# Side-chain preferences of a nanobody against a GIY-YIG nuclease family protein

The target was a bacterial protein of the GIY-YIG nuclease family. The modelled site combined hydrophobic strand residues with neighbouring helices, loops and the tryptophan-bearing C-terminal segment.

Target sequence: MDGGLYLLLLRLDEPEEITVGRLGRFEFPSGYYIYVGRAKRGLYSRAARHRRGSKRPRWHIDYLRERADWVGVEVRFGQDGECELARKVAELPGAEELVPGFGSSDCGCRTHLFYFRKLPWEEM

Starting nanobody, 116 residues: QVQLQESGGGLVQAGGSLRLSCAASGNIFIIKHGGWYRQAPGKEREFVAGIMNDIIFYADSVKGRFTISRDNAKNTVYLQMNSLKPEDTAVYYCAAYLSSTRRSYWGQGTQVTVSS

A model of the two together, with the target as the first chain:
């Protein structure tokens, strides 16, 4: 039992146009991105992998991570309910869903990636 | 006029602990989301920790040593800083989103100095 849920917090300094695997090409505005993911096993290894800047893409998030700066991560060891967690993020002030289907192929969620022009405590 | 007030800063020896507090002026202003940033002399301000409902993020440099929390009864956001290092020396700033005003505010900053 070494899996669980995680959230990544990333920041883009400048707008980027990024091709996300087979999902398509999208405009990513500057600002913050929260990604919700799950690891069946090796949660801390998964988080460490996402922190690395240069690696062969395996998931949608890898394409964004190649361009975006790492800000932080939260891990929730032993938990499940990835879509429920994504919905909680979607309800935060300023959350926008820019890329339908991002990281959500295994569930009914519209997306697991959420854009914020500014973090909720930074909104003005 | 809403103001955020940081407190709990000061001088501490390496390995020590401090707890920073961030509170809004007046008990009618409810803090819902909060974050801590720090700025050392000659450096850019950097994210330290943030709390949004039950979602918490930490910068890598403080993970495992710092704990952010929110006390709804006291309407205060805390930053518990353990195992302090000289490189943690900085002015620490609180930012918070207040549900009553639907706006975010920044504090004035509190100095934390960690001596070796």

All structures and binding outcomes came from prediction rather than measurement. Residues were numbered sequentially along each chain, without an antibody numbering scheme.

In the starting model, the binder's CDR2 lay along the target's strands, while residues from its framework and all three CDRs met the C-terminal segment. Each design introduced one substitution into the incumbent, the best design up to that point.

## CDR3 and the target's C-terminal segment

S104M, in CDR3, greatly lowered predicted affinity relative to the starting design and was discarded. Ser104 had hydrogen-bonded to the backbone of target Pro120, Trp121 and Glu123, and rested against Glu122. Methionine is larger and lacks a hydroxyl, so it probably could not reproduce this arrangement, although the new complex was too uncertain for its contacts to be read.

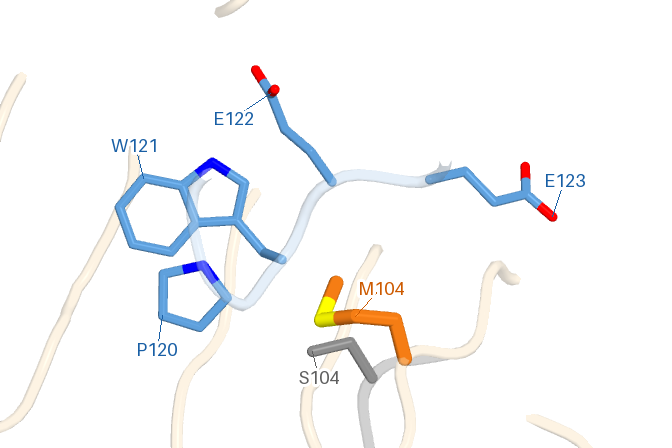
S104M beside target Pro120, Trp121, Glu122 and Glu123, with the old side chain in gray, the new one in orange and target residues in blue. Dashes in these pictures mark polar contacts in a single prediction; a bond that most other predictions lack is treated as absent in the text.

For Y97R, also in CDR3, the predicted change in binding was an increase, and this design became the incumbent. Tyr97 had touched target Pro93, whereas arginine reached both Pro93 and Pro120. Its long, flexible side chain may have fitted better along the proline rings. Elsewhere, binder Met52 gained contact with target Ile34, and binder Asp54 lost its salt bridge to target Arg76.

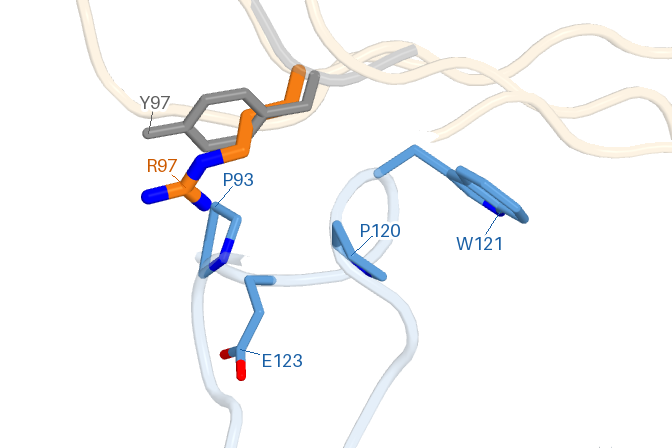
Y97R with target Pro93, Pro120, Trp121 and Glu123.

The S104E variant was predicted to bind far worse than the incumbent. Glutamate still lay against the target's C-terminal residues and hydrogen-bonded to the Glu123 backbone, but the bond to the Trp121 backbone and the main-chain pairing with Glu123 disappeared. Binder Arg97 also lost target Pro93. Together with S104M, this suggested a need for a small side chain, and the target's nearby glutamates may have further penalised a negative charge.

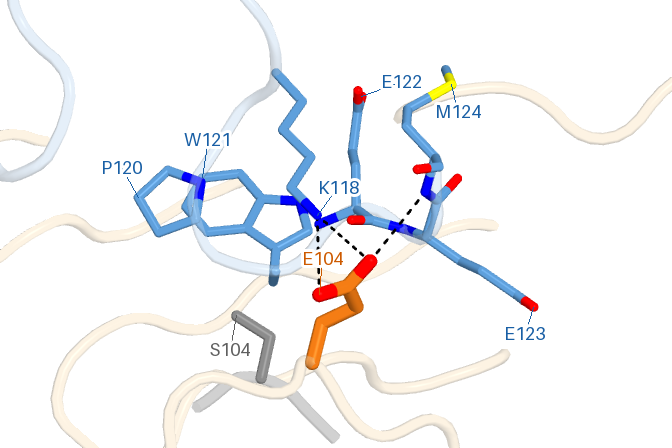
S104E among target Lys118 and Pro120 to Met124.

## Around target Trp121

The computed verdict on G35A, in CDR1, was improved binding, and the substitution was carried forward with Y97R. Glycine had only grazed target Trp121, while alanine packed against it, plausibly filling a small gap with its methyl group. Binder Tyr58 also gained a main-chain hydrogen bond with target Val73.

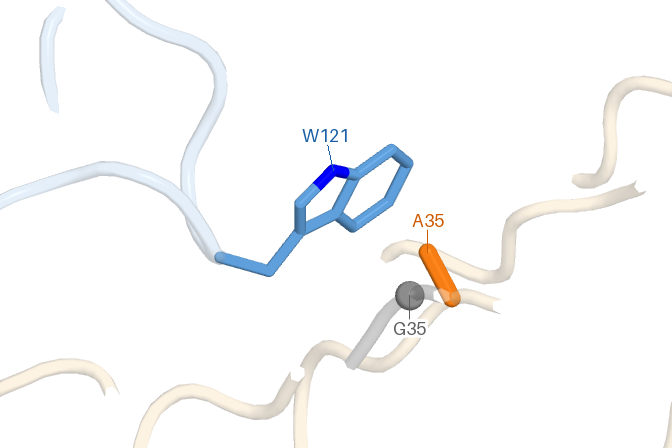
G35A next to target Trp121.

G50Y, in CDR2, lowered predicted affinity and was not kept. Gly50 had likewise only grazed target Trp121, and tyrosine made contact with Leu9, Leu119 and Trp121. However, binder Phe47 lost target Trp121, binder Met52 lost target Ile34, and the new main-chain bond at binder Tyr58 was broken. The large ring appeared to gain its contacts at its neighbours' expense.

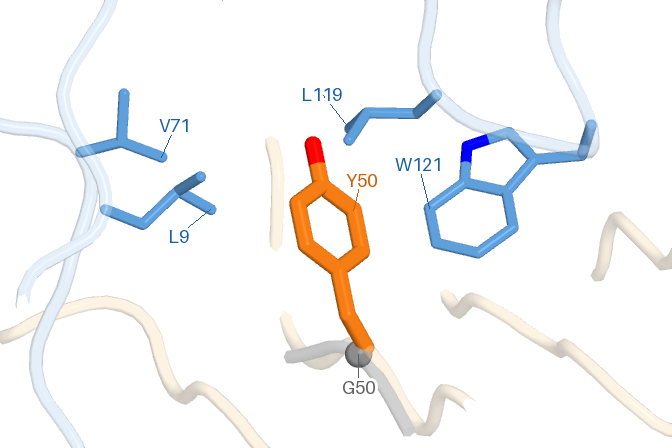
G50Y with target Leu9, Val71, Leu119 and Trp121.

For A96S, in CDR3, the predicted change in binding was a large decrease, so alanine stayed. Both residues made only marginal contact with target Trp121, and the only loss was between binder Met52 and target Ile34. The contacts did not explain so large an effect.

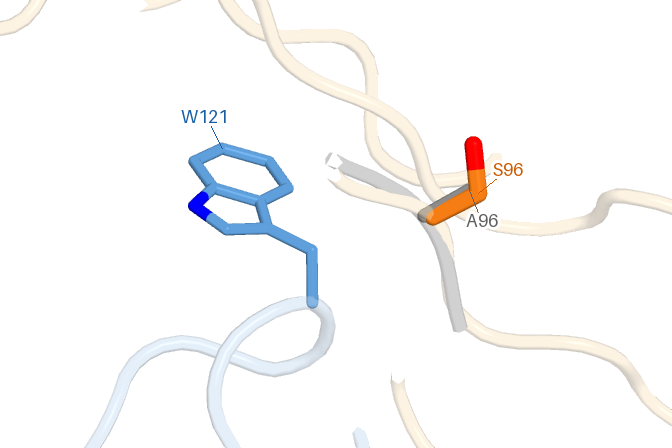
A96S near target Trp121.

## CDR2 and the target's strands

The I56L variant was predicted to bind about as well as the incumbent, which was retained. Ile56 had formed a hydrogen bond to target Glu74 through its backbone, whereas leucine packed against that residue. The two isomeric side chains seemed similarly acceptable here.

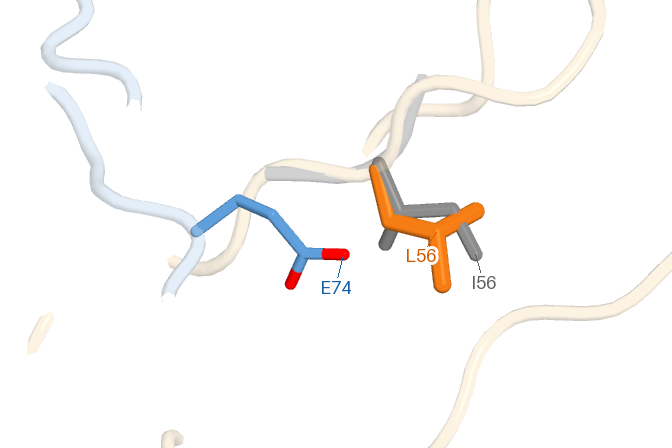
I56L beside target Glu74.

The verdict on I55P was weaker predicted binding. In the incumbent, Ile55 lay against Lys88 and Val89 of a target helix; proline met target Leu7 instead. The adjacent binder Asp54 lost its backbone hydrogen bond to target Arg76, though it regained the salt bridge. Proline's constrained backbone may have suited this turn poorly, and isoleucine was kept.

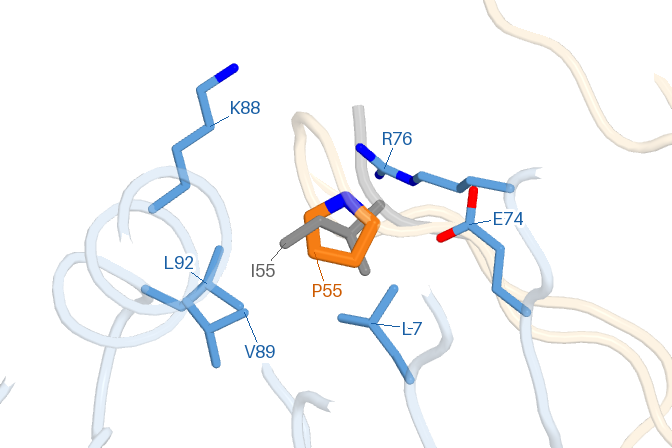
I55P among target Leu7, Arg76, Lys88 and Val89.

F57Y sharply lowered predicted affinity and was rejected. Phe57 had occupied a hydrophobic patch formed by target Leu7, Leu8, Leu9, Ile34 and Val73. Tyrosine touched only Leu9 and Trp121, and the binder shifted on the target, so that Trp121 lost its packing with binder Ala35 and its original hydrogen bond with binder Tyr37. The likely cause was the cost of burying a hydroxyl among nonpolar side chains.

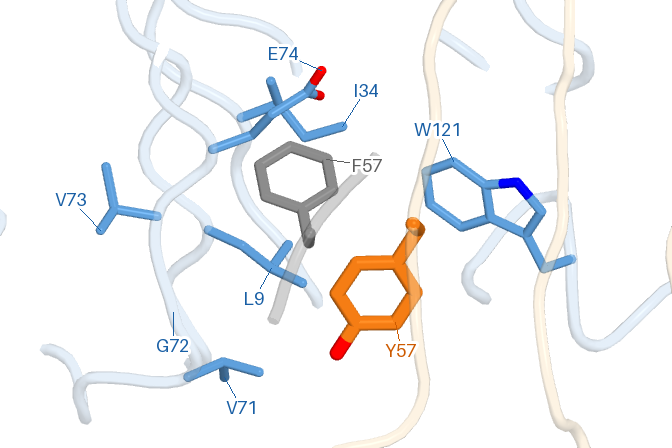
F57Y with target Leu9, Ile34, Val73 and Trp121.

For Y58M, essentially no change in binding was predicted, and the incumbent stood. Methionine preserved the main-chain hydrogen bond with target Val73, an interaction that needs no particular side chain. Binder Ile55 lost contact with target Val89 at no evident cost.

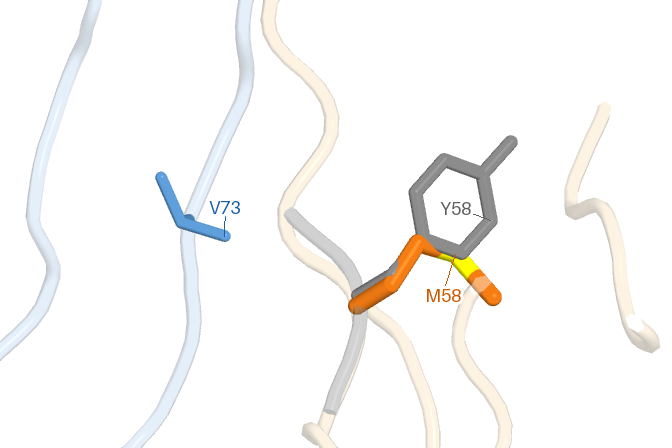
Y58M next to target Val73.

The Y58I variant was also expected to bind about as well as the incumbent, and was not adopted. Isoleucine merely brushed target Val71, Gly72 and Val73, without the main-chain bond, and binder Ile55 again lost target Val89. Neither the aromatic ring nor that bond therefore seemed essential.

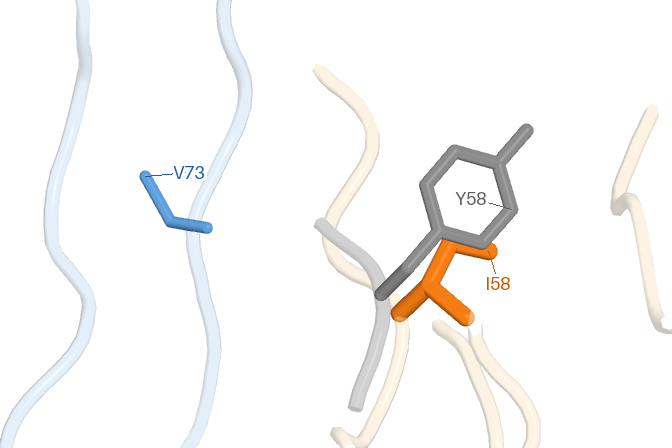
Y58I next to target Val73.

The computed verdict on I55L was poorer binding. Leucine kept contact with target Val89 but not Lys88. In addition, binder Phe57 lost target Leu8, and binder Ser104 lost a hydrogen bond to the backbone of target Pro120. Since proline had also fared worse, the position appeared to favour the β-branched shape of isoleucine, which was retained.

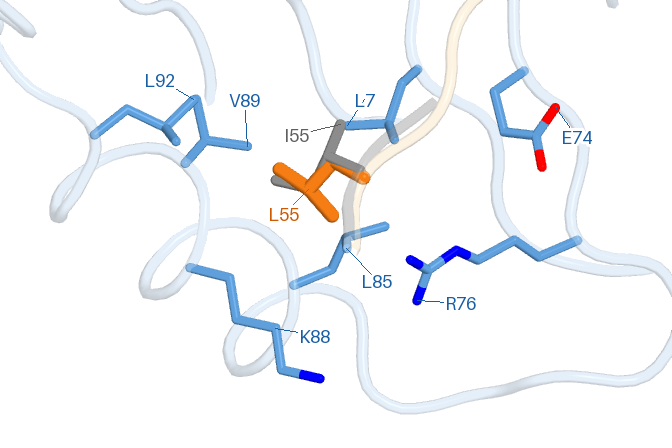
I55L among target Leu7, Leu85, Lys88, Val89 and Leu92.

## The rim of the Trp121 site

I51Y, in CDR2, raised predicted affinity and joined Y97R and G35A in the incumbent. Neither isoleucine nor tyrosine made more than glancing contact with target Trp121. The neighbouring binder Met52 gained target Leu119, while binder Ile55 lost target Val89 and binder Tyr58 lost its bond with target Val73. The benefit was probably indirect, perhaps arising from the positioning of Met52.

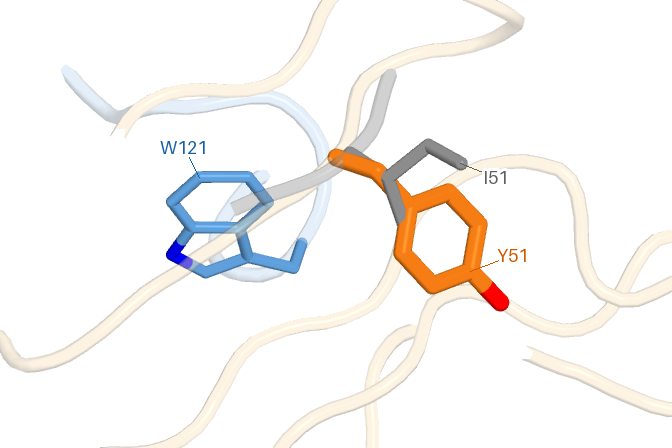
I51Y near target Trp121.

For the reversion R97Y, the predicted change in binding was a decrease, so arginine remained. Arg97 had rested on target Pro93 and Pro120, whereas tyrosine scarcely reached Pro120 and Trp121. Binder Ser104 also lost its packing with target Glu122. The preference for arginine thus held in a second sequence background.

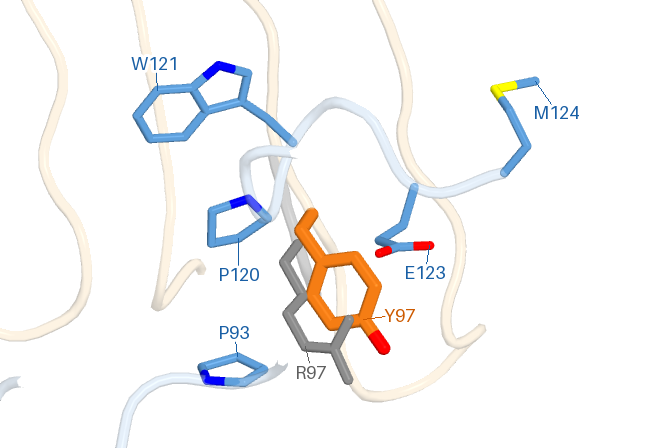
R97Y with target Pro93, Pro120 and Trp121.

The H33Y variant, altered in CDR1, was predicted to bind worse and was set aside. Tyrosine kept histidine's contacts with target Pro93, Pro120 and Trp121 and added Leu92, but binder Met52 lost target Leu119. As at position 50, a larger ring may have disturbed more useful packing nearby.

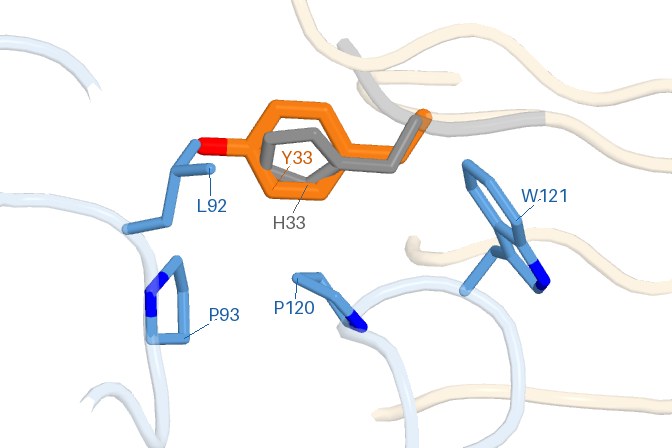
H33Y with target Leu92, Pro93, Pro120 and Trp121.

The verdict on Y51R in the binder was weaker predicted binding, and tyrosine was kept. Arginine, like tyrosine, hardly touched target Trp121. The contacts that binder Ile55 and Tyr58 had lost with I51Y returned, but binder Met52 lost target Leu119. Of the three residues tried at position 51, only tyrosine came with that contact, which supported an indirect role without proving it.

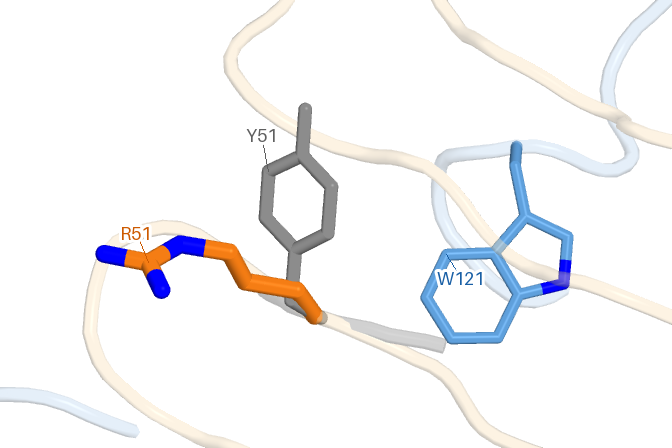
Y51R near target Trp121.

## The interface as a whole

The best design carried G35A, I51Y and Y97R. It was predicted to bind far better than the starting nanobody, and its interface was modelled with confidence.

Final sequence: QVQLQESGGGLVQAGGSLRLSCAASGNIFIIKHGAWYRQAPGKEREFVAGYMNDIIFYADSVKGRFTISRDNAKNTVYLQMNSLKPEDTAVYYCAARLSSTRRSYWGQGTQVTVSS

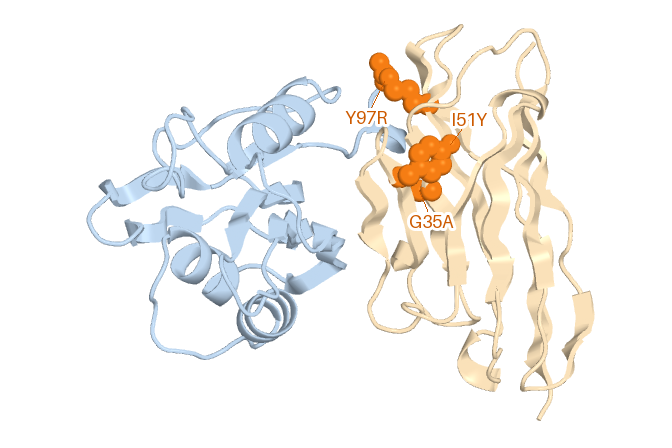
The final complex, with the target in pale blue, the binder in pale orange and the side chains introduced by G35A, I51Y and Y97R as orange spheres.

The predictions favoured a binder that covered two adjoining hydrophobic features. Target Trp121 was enclosed by binder His33, Ala35, Tyr37, Phe47, Met52 and Ala95, while binder Phe57 occupied the patch around target Leu9 and Ile34. Binder Asp54 and Asp60 added salt bridges to target Arg76 and Arg51, respectively, although neither aspartate was varied.

Within the binder, the favoured side chains were a small alanine at 35, a nonpolar phenylalanine at 57, a β-branched isoleucine at 55, a long arginine at 97 against the target's prolines, and a serine at 104 bonded to the target's backbone. Tyr51 and Ala96 were also preferred despite little direct contact, whereas positions 56 and 58 tolerated the hydrophobic replacements tried.

The predictions weighed most heavily against longer side chains at 104 and an added hydroxyl at 57 or 96. They also disfavoured tyrosine at 33 or 50, where new contacts with the target came with losses in the surrounding packing.